# Side-chain preferences of a minibinder against a YecR-like lipoprotein

Target sequence: MKKTTISLAFISILLGGCSTTKDWSATGGSKADGVIRLSYEFGQFELPQVSEEQAILLAARRCAVWGYTHAEAFGGMTKQCNMPDGFGGCSNWIVTKEYQCTGSTAQ

Starting binder sequence: SVEVLEAKNFIIRIGDKGKVFVRADSEREAERVLRIIERQAKEIEVLRFRVNDGLPAFIAKVSKEDARKVRRKFRRVVAQ

The target was a YecR-like lipoprotein from Pseudomonadota, and the binder was an 80-residue miniprotein. The site on the target included Phe74, the acidic residues Asp33, Glu72 and Glu98, a strand bearing Gln100 and Thr102, and a patch formed by Lys31, Trp66 and Tyr68. All structures and outcomes were computed rather than measured, and real binding may differ. Each mutant was made from and compared with the current lead, initially the starting design.

## Target Phe74 and the surrounding acids

R13G removed a binder side chain that lay against target Phe74 and formed a salt bridge with Glu98. In predicted binding, the mutant greatly underperformed the current lead. It could not be placed reliably on the target, perhaps because glycine supplies neither charge nor packing and tends to destabilize strands.

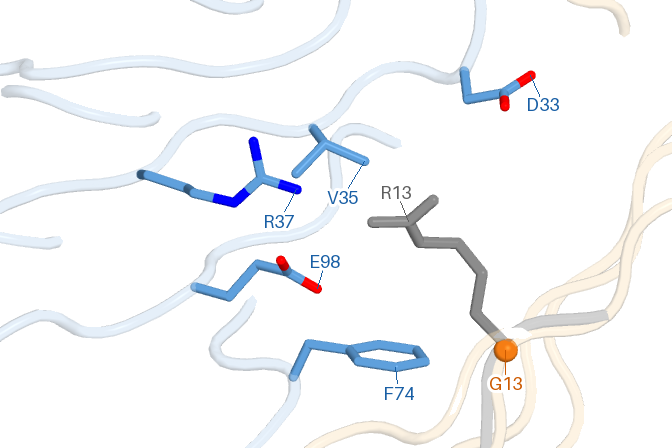
R13G laid onto the lead's pose, with the old side chain gray, the new residue orange and target residues, including Phe74 and Glu98, blue. These views use one predicted model apiece and draw its polar contacts as dashes; the text goes by what most predictions agree on, which may be fewer bonds.

R23N replaced the binder arginine that paired with target Asp33. The modelled complex seemed far more loosely bound, and its geometry was uncertain. A short, neutral amide probably could not stand in for the salt bridge.

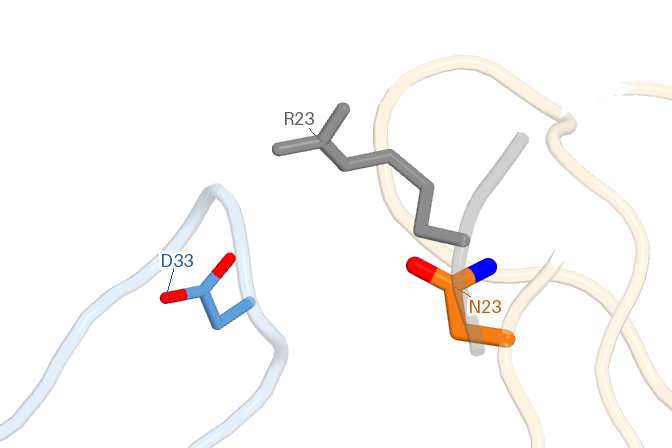
R23N beside target Asp33.

V2W enlarged a binder loop residue that touched target Phe74. This form was predicted to grip the target much less tightly. No dependable arrangement emerged, which may mean that there was too little room for an indole ring.

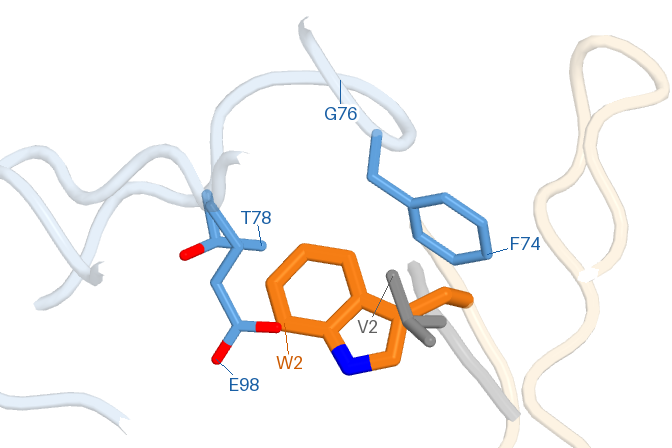
V2W with target Phe74, Gly76, Thr78 and Glu98.

R13A left a methyl group where the binder's arginine had reached target Phe74 and Glu98. It seemed to diminish computed affinity sharply, leaving the binding mode unresolved. Since alanine fared poorly without adding glycine's flexibility, loss of the long, charged side chain was the likelier explanation for both mutants.

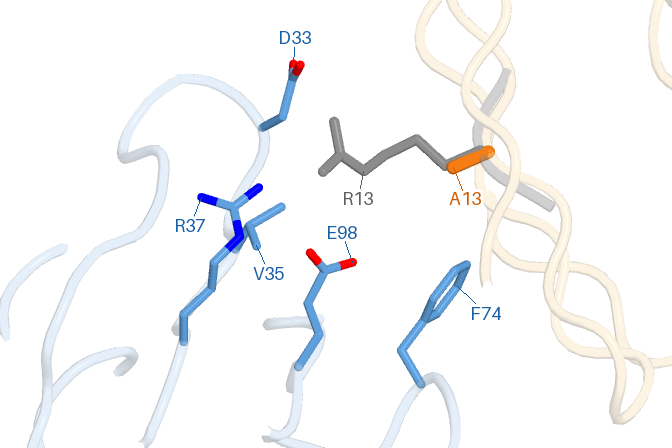
R13A laid onto the lead's pose, near target Val35, Phe74 and Glu98.

I59L altered a residue of the binder's fifth strand that contacted target Phe74 and Gln100. The substitution greatly enhanced predicted affinity and was carried forward in the current lead. Leu59 kept both contacts and also reached target Glu72 and Thr102. Elsewhere, binder Arg13 met target Val35 and binder Asn52 gained packing and a backbone hydrogen bond with target Ala32, while binder Lys19 lost its packing against target Glu72 but kept the salt bridge. Moving the branch point one carbon outward probably gave a better fit at the same volume.

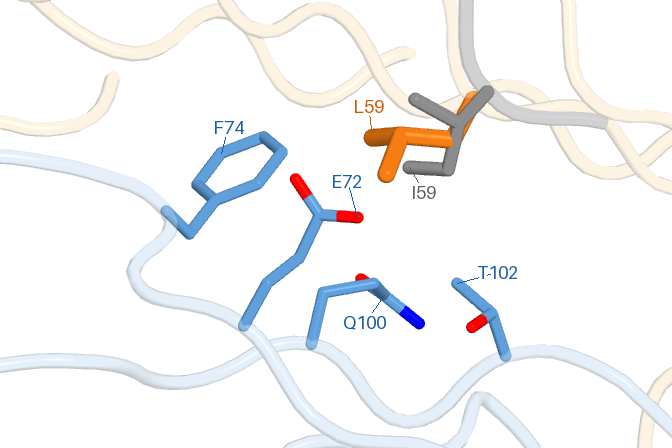
I59L among target Glu72, Phe74, Gln100 and Thr102.

## The Tyr68 patch and the binder's third strand

N52A shortened a binder loop residue that touched target Lys31 and Ala32 and made hydrogen bonds with Ala32, Trp66 and Tyr68. The mutant's predicted binding paralleled that of the current lead, and the change was not retained. Ala52 rested against Lys31 and Tyr68 and kept its backbone hydrogen bond to Tyr68, suggesting that the amide had contributed little overall.

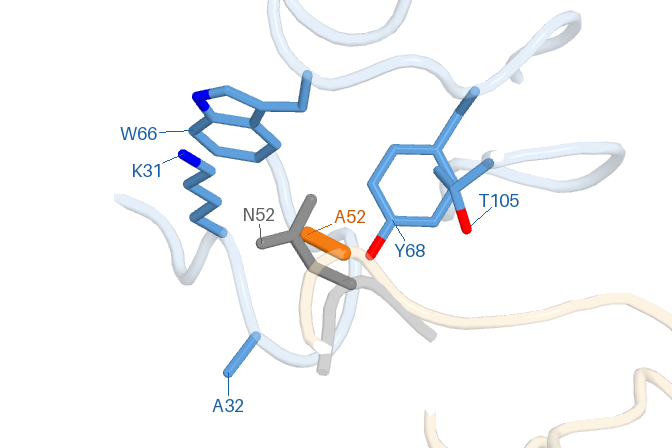
N52A with target Lys31, Ala32, Trp66 and Tyr68.

K19Y replaced a lysine on the binder's third strand that formed a salt bridge with target Glu72, hydrogen-bonded to the Ala73 backbone and lay along Phe74. The computed complex seemed much more loosely bound and had no well-defined arrangement. A rigid, neutral ring presumably could not reproduce that combination of flexible stem and charged tip.

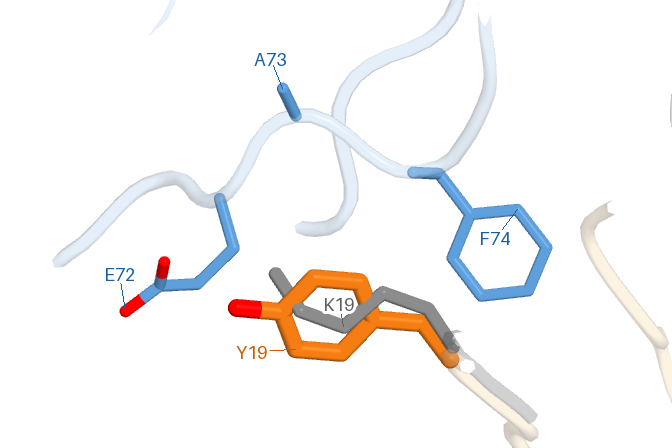
K19Y beside target Glu72, Ala73 and Phe74.

V51T introduced a hydroxyl on the binder's fourth strand, where valine touched target Asp33. This form was expected to grip about as tightly, so the current lead stood. Thr51 only grazed target Ala32, Tyr68 and Thr105, and binder Asn52 lost its contacts with Ala32. Those contacts, like the valine's own, were apparently dispensable.

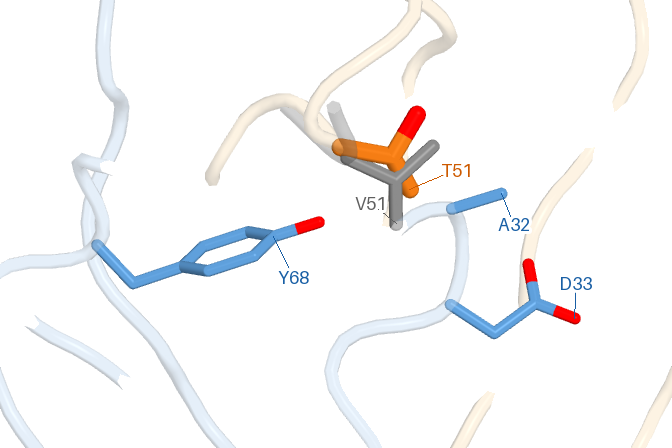
V51T with target Ala32, Asp33 and Tyr68.

F21N removed a ring on the binder's third strand that contacted target Asp33, Phe74 and Gln100. Predicted affinity fell steeply, and the binder's position became uncertain. A small polar amide was probably a poor substitute for a broad nonpolar surface beside Phe74.

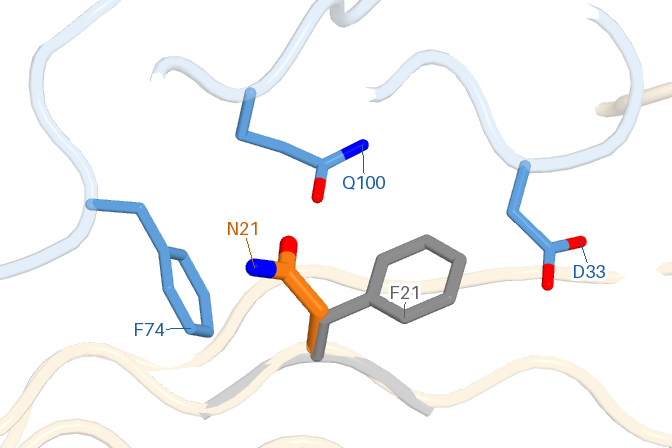
F21N laid onto the lead's pose, with target Asp33, Phe74 and Gln100.

## The binder's loops and adjoining positions

G54Q added a side chain on the binder's fifth strand, where glycine had no persistent contact with the target. The substitution greatly reduced modelled affinity and gave no trustworthy complex. The contacts did not explain this, although the fold may need glycine's small size or backbone freedom there.

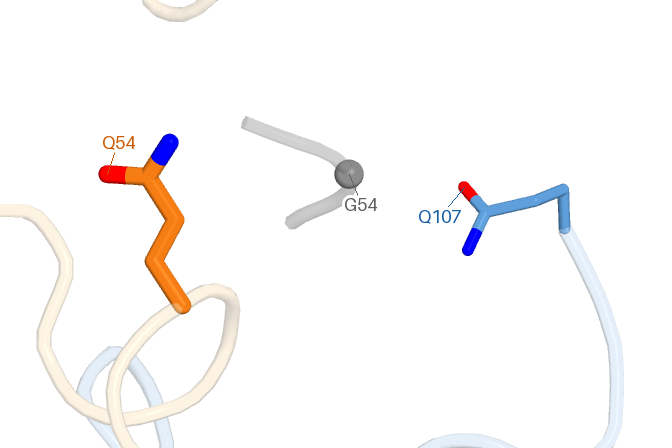
G54Q laid onto the lead's pose, near target Gln107.

D16S changed a binder loop residue that hydrogen-bonded to the backbone of target Gly76. In predicted binding, the mutant fell far short of the current lead. Ser16 made no lasting contact, binder Asn52 parted from target Ala32, and binder Leu59 parted from target Thr102. The aspartate may have been an anchor that helped seat the rest of the interface.

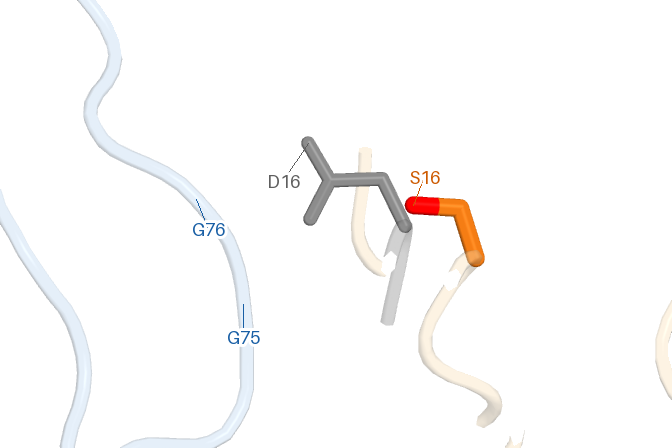
D16S beside target Gly75 and Gly76.

N52P put proline in place of the binder asparagine that touched target Lys31 and Ala32 and hydrogen-bonded to Ala32, Trp66 and Tyr68. The modelled complex seemed more tightly bound, and this mutant became the current lead. Pro52 gave up the hydrogen bonds and nestled against Lys31, Trp66 and Tyr68. Binder Ile11, Asp16 and Val51 also gained contacts with target Asp33, Gly75 and Tyr68, respectively. Because alanine had been neutral here, the benefit probably came from the ring, which could both stiffen the loop and fit against aromatic residues.

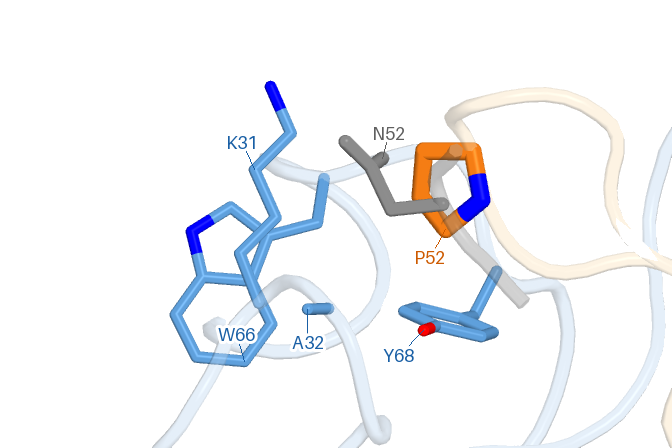
N52P with target Lys31, Ala32, Trp66 and Tyr68.

## The binder's sheet near target Gln100 and Thr102

R48G removed a side chain on the binder's fourth strand that had no consistent partner on the target. This form was predicted to grip far less tightly. Gly48 likewise made no stable contact, and only the packing of binder Asp16 against target Gly75 was lost. That hardly accounted for the result; glycine may instead have weakened the strand.

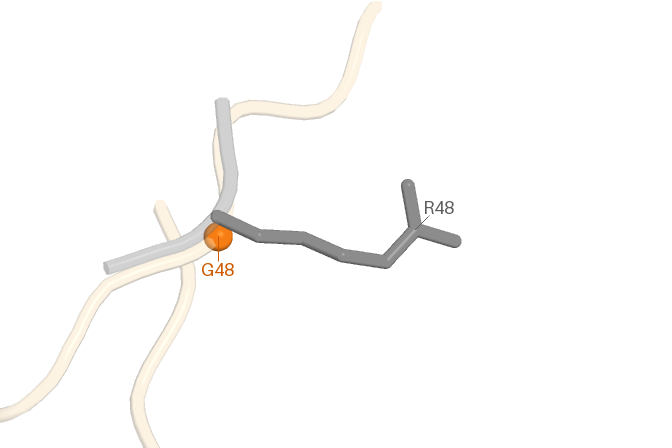
R48G, with no target residue close enough to be drawn.

F21L put an aliphatic side chain where the binder's ring met target Asp33, Phe74 and Gln100. It seemed to diminish computed affinity severely. Leu21 kept Phe74 and Gln100 but lost Asp33, and binder Ile11, Arg13 and Leu47 lost contact with target Asp33, Val35 and Thr102, respectively. New hydrogen bonds, linking binder Arg23 to target Ala32 and binder Arg50 to target Ser104 and Thr105, did not appear to compensate. The position probably needed the ring's size and flatness as well as its hydrophobicity.

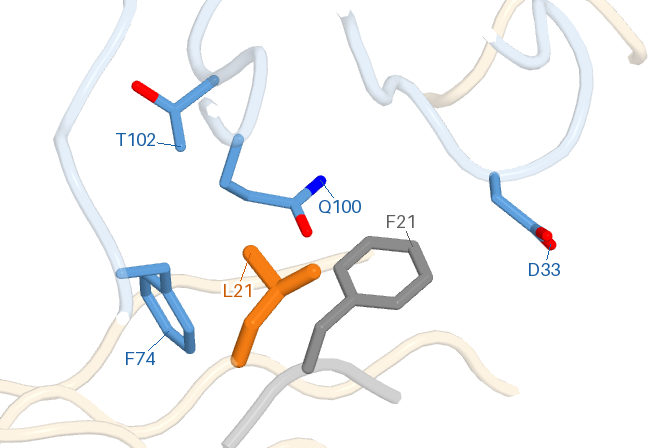
F21L among target Asp33, Phe74, Gln100 and Thr102.

F49T replaced a ring on the binder's fourth strand that lay across target Tyr68, Thr102 and Gly103. The substitution strongly reduced predicted affinity, and no clear docking geometry remained. Threonine suits strands but was probably too small to span this surface.

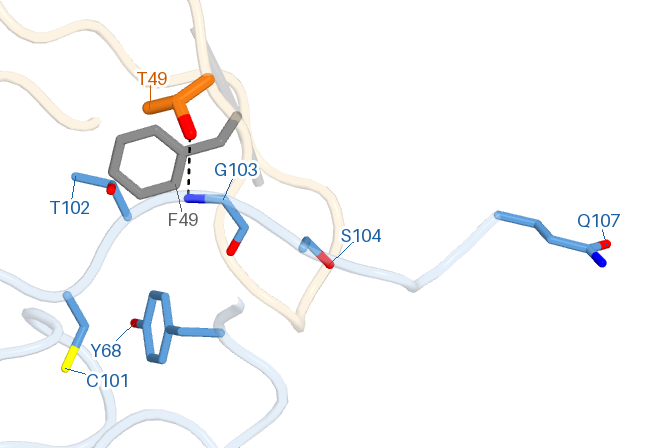
F49T with target residues including Tyr68, Thr102 and Gly103.

L47V shortened a residue on the same binder strand that touched target Thr102. Its modelled binding roughly matched that of the current lead, which was kept. Val47 no longer engaged the target consistently. Binder Val51 gained target Ala32, while binder Ile11 and Asp16 lost their packing against target Asp33 and Gly75. These exchanges were apparently minor or offset one another.

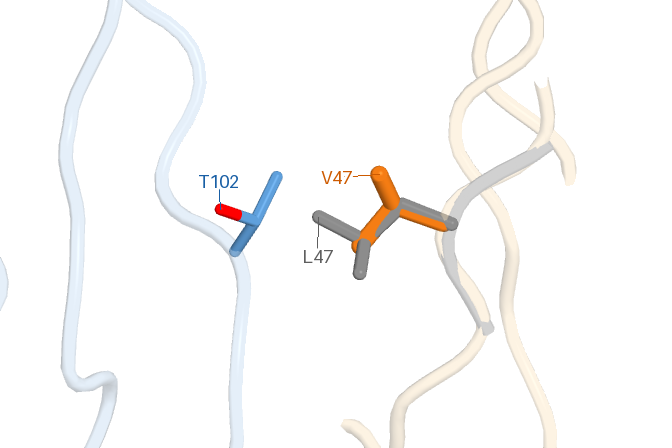
L47V beside target Thr102.

F21S placed serine where the binder's phenylalanine contacted target Asp33, Phe74 and Gln100. The predicted complex seemed far looser, with no reliable orientation. As with asparagine and leucine, loss of the broad aromatic face was the likely cause.

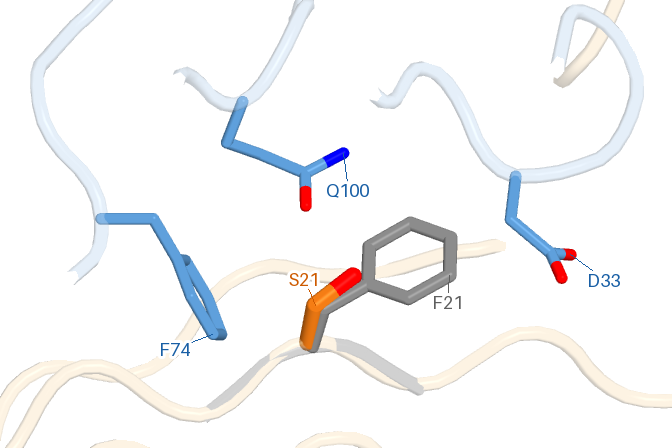
F21S laid onto the lead's pose, with target Asp33, Phe74 and Gln100.

## The interface as a whole

The best design carried I59L/N52P. It ranked far above the starting design in predicted binding, and its interface was modelled with confidence.

Final binder sequence: SVEVLEAKNFIIRIGDKGKVFVRADSEREAERVLRIIERQAKEIEVLRFRVPDGLPAFLAKVSKEDARKVRRKFRRVVAQ

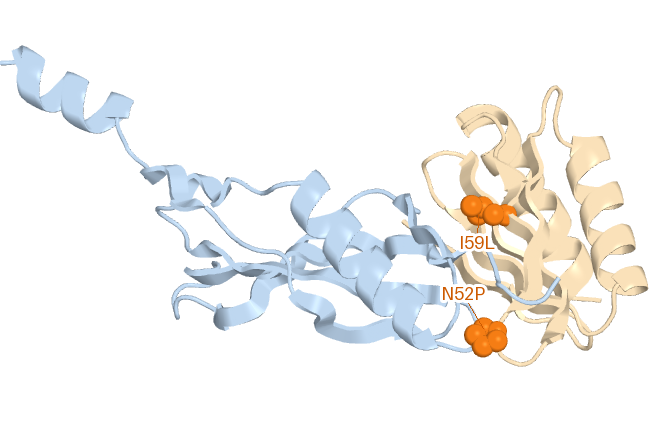
The whole final complex, with the target pale blue, the binder pale orange and the I59L/N52P side chains as orange spheres.

The predictions favored a nonpolar center on the binder, with aromatic Phe21 and aliphatic Leu59 against target Phe74 and Gln100, together with the rings of Phe49 and Pro52 against target Tyr68. Around this center they favored long, positive side chains at binder positions 13, 19 and 23, paired with target Glu98, Glu72 and Asp33, and an aspartate at 16 to hold the backbone of target Gly76.

Binder positions 47 and 51 tolerated the conservative changes tried, and position 52 did not need its hydrogen bonds. The changes to avoid, by these predictions, were removing the salt bridges or the Asp16 carboxylate, shrinking Phe21 or Phe49, adding bulk at Val2 or Gly54, and placing glycine in the strand at position 48.